Side-chain swaps in an antibody Fv against a Streptomyces M23 peptidase

The target is a protein annotated as peptidase M23 from an unclassified Streptomyces, and the sequence used here may be a single domain of it. Its binding site combines several strands with their neighbouring loops and presents charged, polar and hydrophobic side chains.

Target sequence: MNRLMRHSVTALAAAAFAVGGLAGTAQAAPAAPSGGDPTLTDVYIWATGVNLRQHPTRNSNVLAVRSTYWLDAVCQKRGEYVHDPAVGGNSWWTAVQEFSGSDIAWVNNLYLRGGEKIAGVPDC

The binder is an antibody Fv, made of a heavy variable domain (VH) and a light variable domain (VL).

Starting design: VH: QVQLVQSGAEVKKPGASVKVSCKASGYTFTGHALHWVRQAPGQGLEWMGYILTRYNAAKYNEKFRGKATMTSDTSASTAYMELSSLRSDDTAVYYCARGTQHDDADDYWGQGTTVTVSS VL: DIVMTQSPSTLSASVGDRVTITCKASQDIEDMLAWYQQKPGKAPKLLISDATSLASGVPSRFSGSGSGTEFTLTISSLQPDDFATYFCQQTYSTSGTFGQGTKLEIK

A model of the two together, with the target as the first chain:
């Protein structure tokens, strides 16, 4: 796995990726969770080959690919509506974090356990 | 130069609480997670959890859920860990460590805070 | 939980020796493993991240290898400063677990 790509996923402390400059690249940070529990919520990717994206849209870079995998959720918000004929549709995306770091990735809630909008994950 | 400076040693009685601080300098505080790791006397390293400093939001090792509370204060570039309902087996050195941005590791460590719990 | 098992628990060696320490994971963790050195009374120091990447300021006699479930830390020519305890840590899951440590002692 590409270290840069993986680190971008695992450094998803909801930091804005500053675009440009050596220290300044980032996707926009999600807002601090509104009124939620400060403890990060575990979320689970139930499917195989799920893309973790730079932004809550399929029209953004894939930062990692995960299958049947636990992640920490920072917050969730509406993004691109995704339809999968085998599973359904969903416009909610969750910002997720791996072990280290300050970068986040986005995964469509369709591929997360917990329904359309996941209980226990705060809104962005 | 990255530095993590922790608060001084503490001696506590069972049932008390303690709040350890970890003051960061030399880097963008909100750009890195801070991890907490403990080491009981003569034992190995045990990961306790991390705090996402930008969000003041923590992931806990399940063993320490309810025991430890991790917070951050971005205006002071300081992370805190509070241990409640202390017992003698909470006696340990507690380290804070900075998570890397690009590789998955803890690249800079505080000097450690010794917490001694005795009756 | 991902269990990290180090071997040996204690290793005796002489200055100039080539030393290897092994870390095994209970499941495939790709290359997501870090190595740390700790001397008595001091904080751990990062040596290697992502199984093979040498951290800044670490002497080139240290190297890491492996992927999947088995990983090795090698010191090519042991120096007096290298007598310490070594820990591996998996960073594959968000719960990062450490191995139990390997104490490297002077023979």
């Amino acid at each position: 796995m590409n270290r840069l790509m993986r680190h971008s996923v695992t450094a998803l402390a909801a930091a804005a990726f500053a675009v440009g400059g050596l220290a300044g690249t980032a996707q926009a940070a999600p807002a601090a969770p509104s009124g939620g529990d400060p403890t990060l919520t575990d979320v689970y990717i139930w499917a195989t080959g799920v893309n973790l994206r730079q932004h809550p849209t399929r029209n953004s870079n894939v930062l990692a690919v995960r299958s049947t995998y636990w992640l920490d959720a920072v917050c969730q918000k509406r993004g691109e509506y995704v339809h999968d004929p085998a599973v359904g549709g969903n416009s909610w995306w969750t910002a997720v974090q791996e072990f280290s770091g300050s970068d986040i990735a986005w995964v469509n809630n369709l591929y997360l356990r917990g329904g359309e909008k996941i209980a226990g994950v705060p809104d962005c | 130069q990255v530095q993590l400076v922790q608060s001084g040693a503490e001696v506590k009685k069972p049932g008390a609480s303690v709040k350890v601080s970890c003051k960061a300098s030399g880097y963008t505080f909100t750009g890195h997670a801070l991890h907490w790791v403990r080491q009981a006397p003569g034992q190995g390293l045990e990961w306790m959890g991390y705090i996402l400093t930008r969000y003041n939001a923590a992931k806990y090792n399940e063993k320490f859920r309810g025991k430890a509370t991790m917070t951050s204060d971005t205006s002071a570039s300081t992370a805190y860990m509070e241990l409640s309902s202390l017992r003698s087996d909470d006696t340990a050195v507690y380290y804070c460590a900075r998570g890397t941005q690009h590789d998955d590791a803890d690249d800079y460590w505080g000097q450690g805070t010794t917490v001694t719990v005795s009756s | 939980d991902i269990v990290m098992t180090q071997s040996p628990s204690t290793l005796s060696a002489s200055v100039g020796d080539r030393v290897t320490i092994t870390c095994k994971a209970s499941q495939d963790i790709e290359d997501m493993l870090a190595w740390y050195q700790q001397k008595p009374g001091k904080a751990p120091k990062l040596l290697i991240s992502d199984a093979t990447s040498l951290a800044s300021g670490v002497p080139s006699r240290f190297s890491g290898s492996g992927s999947g479930t088995e990983f090795t830390l090698t010191i090519s020519s042991l120096q007096p400063d290298d007598f310490a305890t070594y820990f591996c840590q998996q960073t594959y899951s968000t719960s990062g677990t450490f191995g139990q440590g390997t104490k490297l002692e002077i023979k």

All structures and binding effects described here come from computation, not from measurement. Residues are numbered sequentially along each chain, without an antibody numbering scheme. Each round makes one or more swaps in the parent, the best design so far, and only an improvement is carried forward.

Round 1 makes the swap VH R54Y in CDR-H2, where the arginine only grazes target A29. Introduced into this binder, R54Y is predicted to be a neutral change for binding, and the parent stays. The tyrosine rests against A29, but this contact apparently adds little.

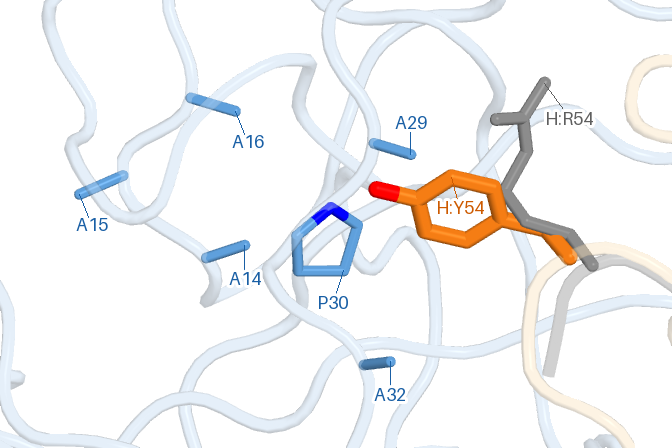
VH R54Y near target A29, P30 and A32, with the old side chain in gray, the new one in orange and target residues in blue. The close-ups each come from a single predicted structure, whose polar contacts are dashed; the discussion ignores those that don't recur across predictions.

Round 2 combines VH R54G, VL D50T and VL S93E. VL D50 forms salt bridges with target R3 and R6, while VH R54 and VL S93 lightly brush target A29 and F99, respectively. The substitutions reduce predicted affinity for the target and are dropped. The variant cannot be placed reliably on the target. Removing a negative charge beside the arginines is a plausible cost, although the other swaps may contribute.

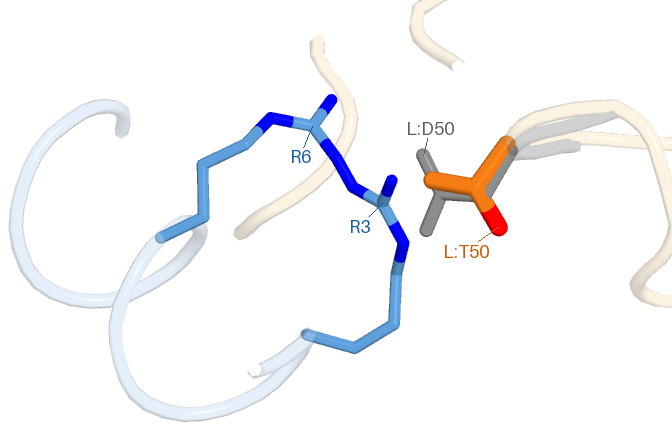
VL D50T beside target R3 and R6, with the variant laid onto the parent's pose.

Round 3 tests VH T100S in CDR-H3, where the threonine makes marginal contact with target S100. With T100S, the binder is expected to grip the target about the same, so threonine remains. The serine hydrogen-bonds to target S100 through its backbone, an interaction that needs no particular side chain and seems to bring no net benefit.

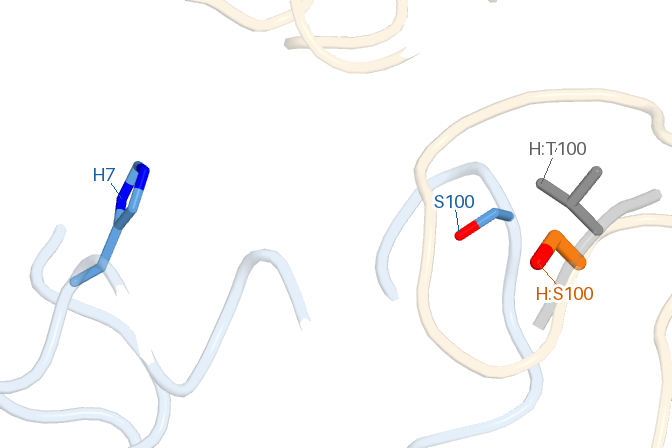
VH T100S with target H7 and S100.

Round 4 makes VH D103S, replacing an aspartate whose backbone hydrogen-bonds to target S100. The computed outcome is a loss of binding to the target, and the aspartate is kept. No dependable model of the complex emerges. The aspartate may help shape the loop or complement nearby positive charge, but the cause is unresolved.

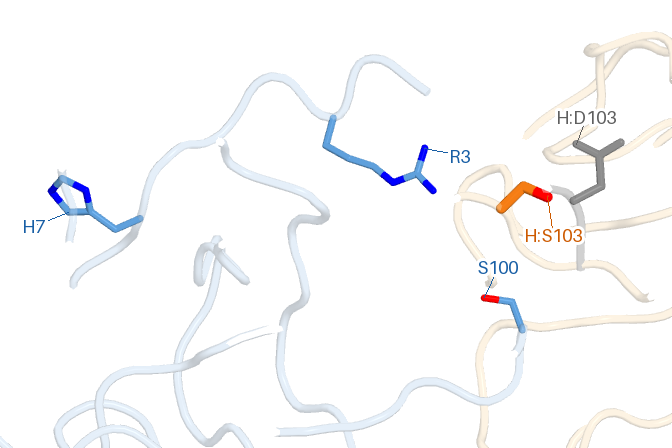
VH D103S with target R3, H7 and S100.

Round 5 introduces VH A57M in CDR-H2, where the alanine lies against target L40. The binder with A57M is predicted to outbind the parent by a wide margin and takes its place. Methionine keeps the L40 contact and also reaches target P38. Elsewhere, a backbone hydrogen bond to target Y69 passes from VL Y92 to VL S93. The long, flexible side chain probably covers hydrophobic surface that a methyl group leaves exposed.

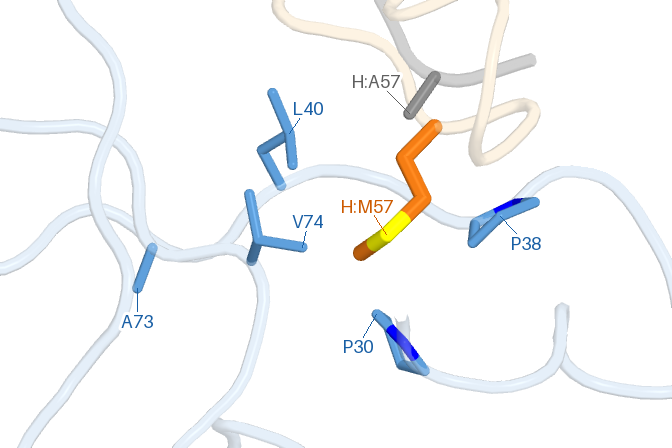
VH A57M with target P38, L40 and V74.

Round 6 combines VH A33N, D104N and D106L. In the parent, VH A33 contacts target G101, and VH D106 just reaches target F99. VH D104 forms a salt bridge with target R6 but lies near the like charge of target E98. Introduced together, the swaps are a predicted improvement for binding, and all three enter the parent.

VH N33 now hydrogen-bonds to the backbone of target F99, and VH L106 packs against that residue. VH N104 gives up the salt bridge and sits loosely by target E98, F99 and S100. Less charge repulsion, a better hydrophobic neighbour for the phenyl ring and the new hydrogen bond could each help, but their shares cannot be separated.

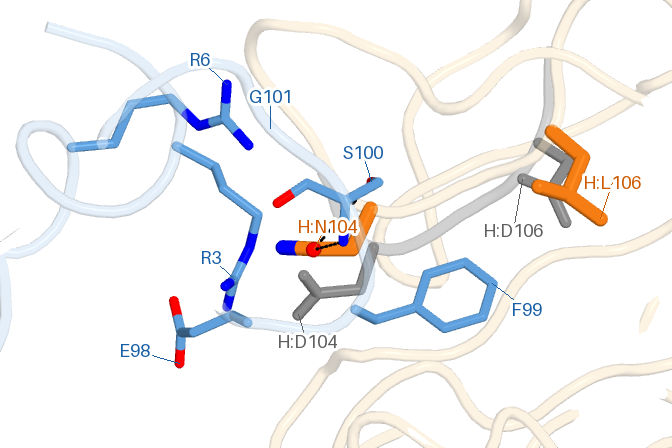
VH D104N and D106L with target R6, E98, F99 and S100.

Round 7 pairs VH Q101H with VL G96V. The glutamine lies against target S102 and shares a main-chain hydrogen bond with it, while the glycine scarcely meets target F99. The substitutions sharply reduce modelled affinity and are discarded. The histidine loses the S102 bond, and although the valine contacts F99, the bond from VH N33 to F99 disappears. Either a shifted CDR-H3 or crowding around F99 could be responsible.

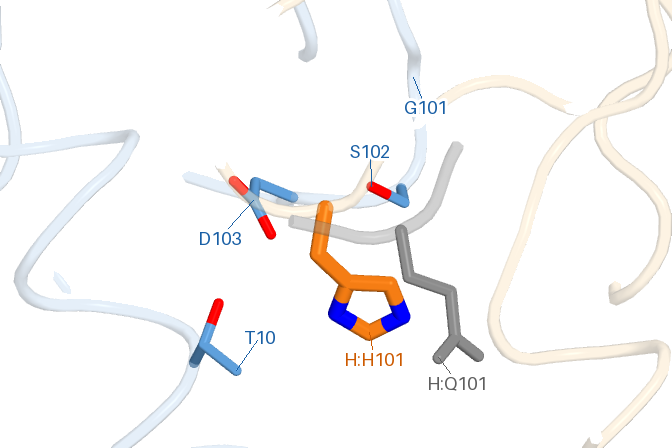
VH Q101H with target G101, S102 and D103.

Round 8 makes VH Y50E. This CDR-H2 tyrosine packs against target L40 and Q97 and hydrogen-bonds to target D72. With Y50E, the binder is predicted to grip the target far worse, so tyrosine stays. Glutamate loses those contacts and places a negative charge next to D72. Lost packing and charge repulsion probably act together.

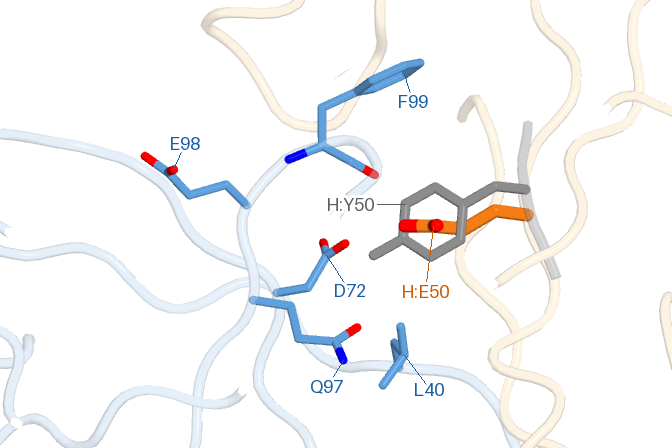
VH Y50E with target L40, D72 and Q97.

Round 9 combines VH K59D, VH Q101Y and VL Y92W. VH K59 forms salt bridges with target D42 and D72, VH Q101 pairs with the target S102 backbone, and VL Y92 both packs against and hydrogen-bonds to target Y69. The computed outcome is a large loss of binding, and the parent is retained. The bound arrangement is too uncertain to interpret. Reversing a charge beside the target aspartates is the most obvious suspect, though it is not tested alone.

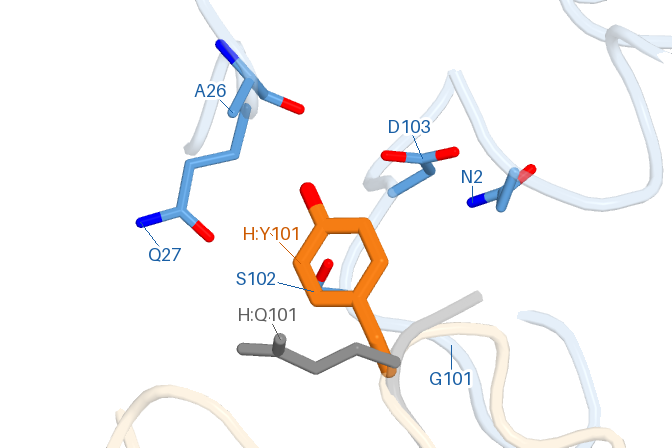
VH Q101Y near target G101, S102 and D103, with the variant laid onto the parent's pose.

Round 10 tests VH A58T, at a residue whose main chain hydrogen-bonds to the main chain of target P38 and L40. The binder with A58T matches the parent in predicted binding and is not adopted. Threonine preserves these bonds, which may explain why the swap is tolerated.

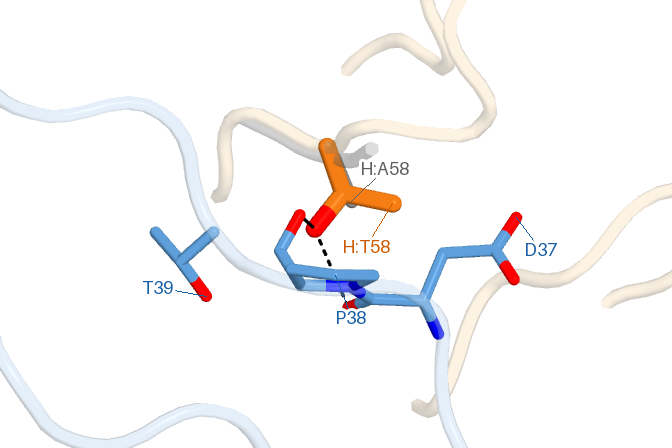
VH A58T with target D37, P38 and T39.

Round 11 pairs VH Y55T with VL T91I. The tyrosine covers target P30, A32 and V74 and hydrogen-bonds to the P30 backbone, while VL T91 lies against target F99. Introduced into this binder, the pair is a major predicted setback for binding and is set aside. VH T55 hardly reaches the tyrosine's partners. VL I91 still contacts F99, but several hydrogen bonds elsewhere vanish. The loss may reflect the missing ring, extra bulk beside F99, or both.

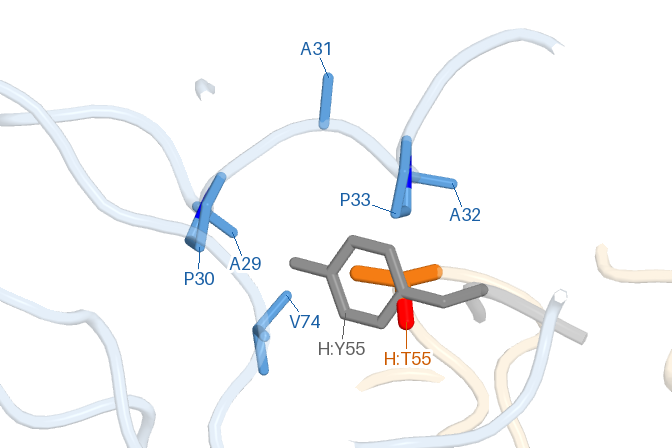
VH Y55T with target P30, A32 and V74.

Round 12 combines VH A58V and Q101S. Both old residues bond backbone to backbone with the target, the alanine with P38 and L40 and the glutamine with S102, which it also packs against. The substitutions enhance predicted affinity for the target and give the new parent. The backbone bonds persist, the packing on S102 goes, and VH N104 settles against target F99. The contacts do not clearly explain the gain, although valine's preference for extended backbone or serine's small size might ease the fit.

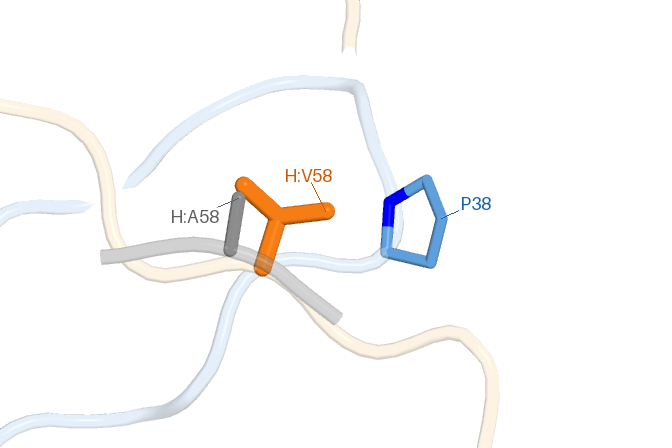
VH A58V beside target P38.

Round 13 makes VH G99D and VL Y92W. The glycine skims target S100, and the tyrosine holds target Y69 through packing and a backbone hydrogen bond. With these swaps, the binder is expected to grip the target far worse, and neither is kept. Tryptophan preserves the Y69 contacts. The aspartate presses on target S100, while VH N33 and S101 lose their hydrogen bonds to target F99 and S102. This suggests that VH position 99 has little room for a side chain, without clearing the tryptophan.

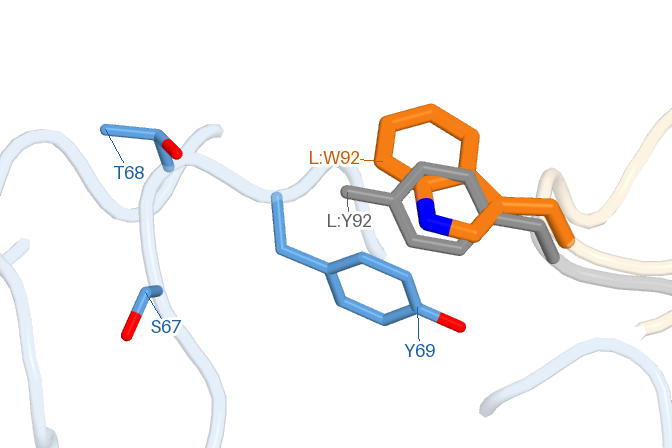
VL Y92W with target S67, T68 and Y69.

Round 14 pairs VH Y50R with VL Y92F. The VH tyrosine engages target L40, Q97 and D72, and the VL tyrosine engages target Y69. The predicted outcome is a loss of binding, leaving the parent unchanged. Arginine forms a salt bridge with D72 and bonds to the backbone of target E98 and F99, but the L40 and Q97 packing goes, as do the bonds from VH N33 and H35 to F99. VL F92 touches Y69 without the hydrogen bond. The new polar contacts seem not to repay those displaced.

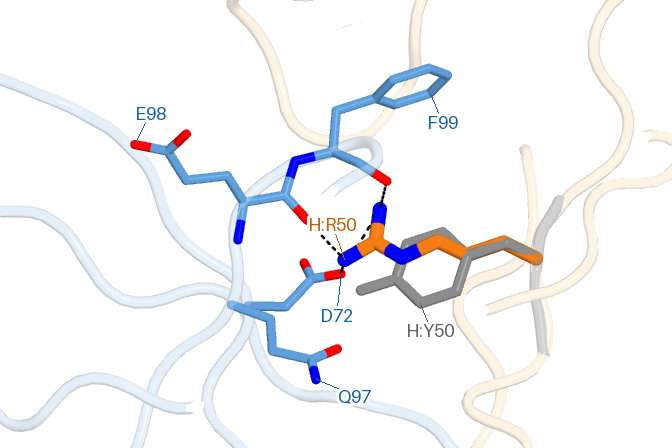
VH Y50R with target D72, Q97, E98 and F99, with the parent laid onto the variant's pose.

Round 15 combines VH M57A, VL M32F and VL S93I. In this parent VH M57 contacts target L40 and V74, VL M32 contacts target R3, and VL S93 is at the fringe of target F99. The variant is computed to match the parent and is not carried forward. VH A57 retains only L40, while VL F32 meets target R66 and Y69 and VL I93 meets target W70. Given the value of methionine in round 5, the new VL packing may be offsetting its removal.

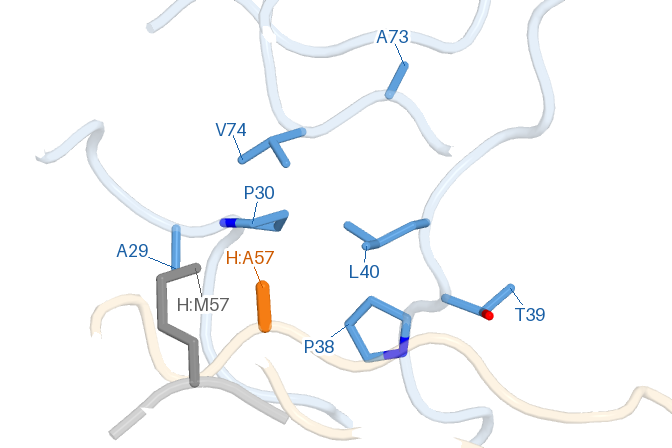
VH M57A with target P38, L40 and V74.

Round 16 makes VH V58I and S101M. The valine pairs with the main chain of target P38 and L40, and the serine with that of target S102. Introduced into this binder, the swaps are a predicted setback for binding and are dropped. The backbone bonds survive and methionine adds packing on S102, so the contacts leave the loss unexplained.

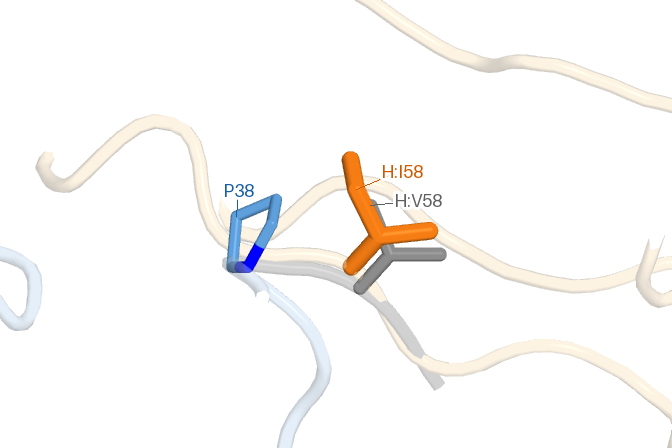
VH V58I beside target P38.

Round 17 tests VH Y50N, replacing the ring that lies on target L40 and Q97 and the hydroxyl near target D72. The substitution greatly reduces predicted affinity, and the parent stands. Asparagine bonds to the target F99 backbone but makes none of the tyrosine's contacts, and VH S101 loses its bond to target S102. Since acidic, basic and neutral replacements all appear in poorer variants, this position probably depends on tyrosine's combination of packing and hydrogen bonding.

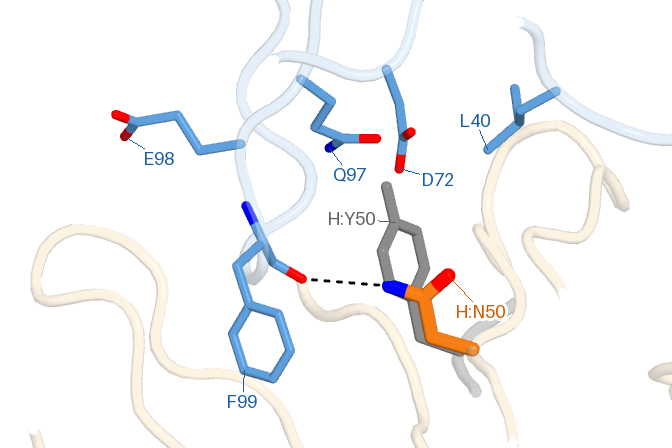
VH Y50N with target L40, D72, Q97 and F99.

The best design overall is the one from round 12. It carries VH A33N, A57M, A58V, Q101S, D104N and D106L with VL unchanged. Its interface is modelled with confidence, and it is predicted to bind far better than the starting design.

Final design: VH: QVQLVQSGAEVKKPGASVKVSCKASGYTFTGHNLHWVRQAPGQGLEWMGYILTRYNMVKYNEKFRGKATMTSDTSASTAYMELSSLRSDDTAVYYCARGTSHDNALDYWGQGTTVTVSS VL: DIVMTQSPSTLSASVGDRVTITCKASQDIEDMLAWYQQKPGKAPKLLISDATSLASGVPSRFSGSGSGTEFTLTISSLQPDDFATYFCQQTYSTSGTFGQGTKLEIK

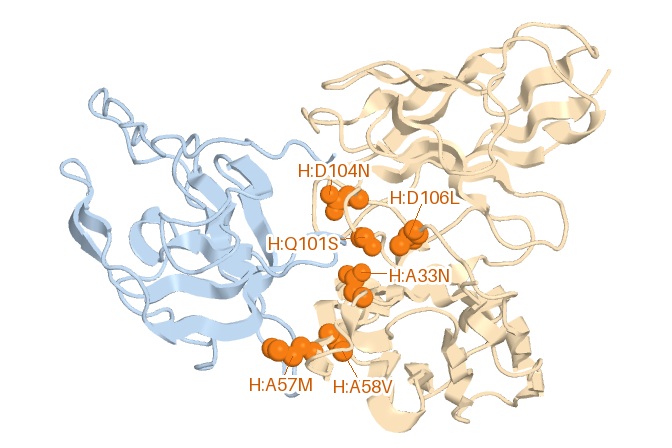
The whole final complex, with the target in pale blue, the binder in pale orange and side chains that differ from the start as orange spheres.

The predictions favor a binder that covers the target surface around L40 and V74 and complements the acidic residues beside it. That means a long hydrophobic side chain such as methionine at VH 57, the only swap to give a large gain alone, and tyrosine at VH 50. Tyrosine at VH 55 and a positive charge at VH 59, facing target D42 and D72, also appear valuable, though that evidence comes from combined swaps.

They also favor a close fit around the target loop from E98 to S102. VH H35, N104 and L106 and VL Q89, T91 and T94 surround target F99, while VH N33, H35, T100 and S101 hydrogen-bond to the loop's backbone. The preferred combination has uncharged residues at VH 104 and 106, aspartate at VH 103, serine at VH 101 and valine at VH 58, with VL Y92 against target Y69.

The changes to avoid are replacing VH Y50, bringing negative charge close to target D72 and, less certainly, adding bulk at VH 99, VH 101 or VL 96. In these models, an added contact seldom pays when the existing hydrogen bonds to the target loop are lost along the way.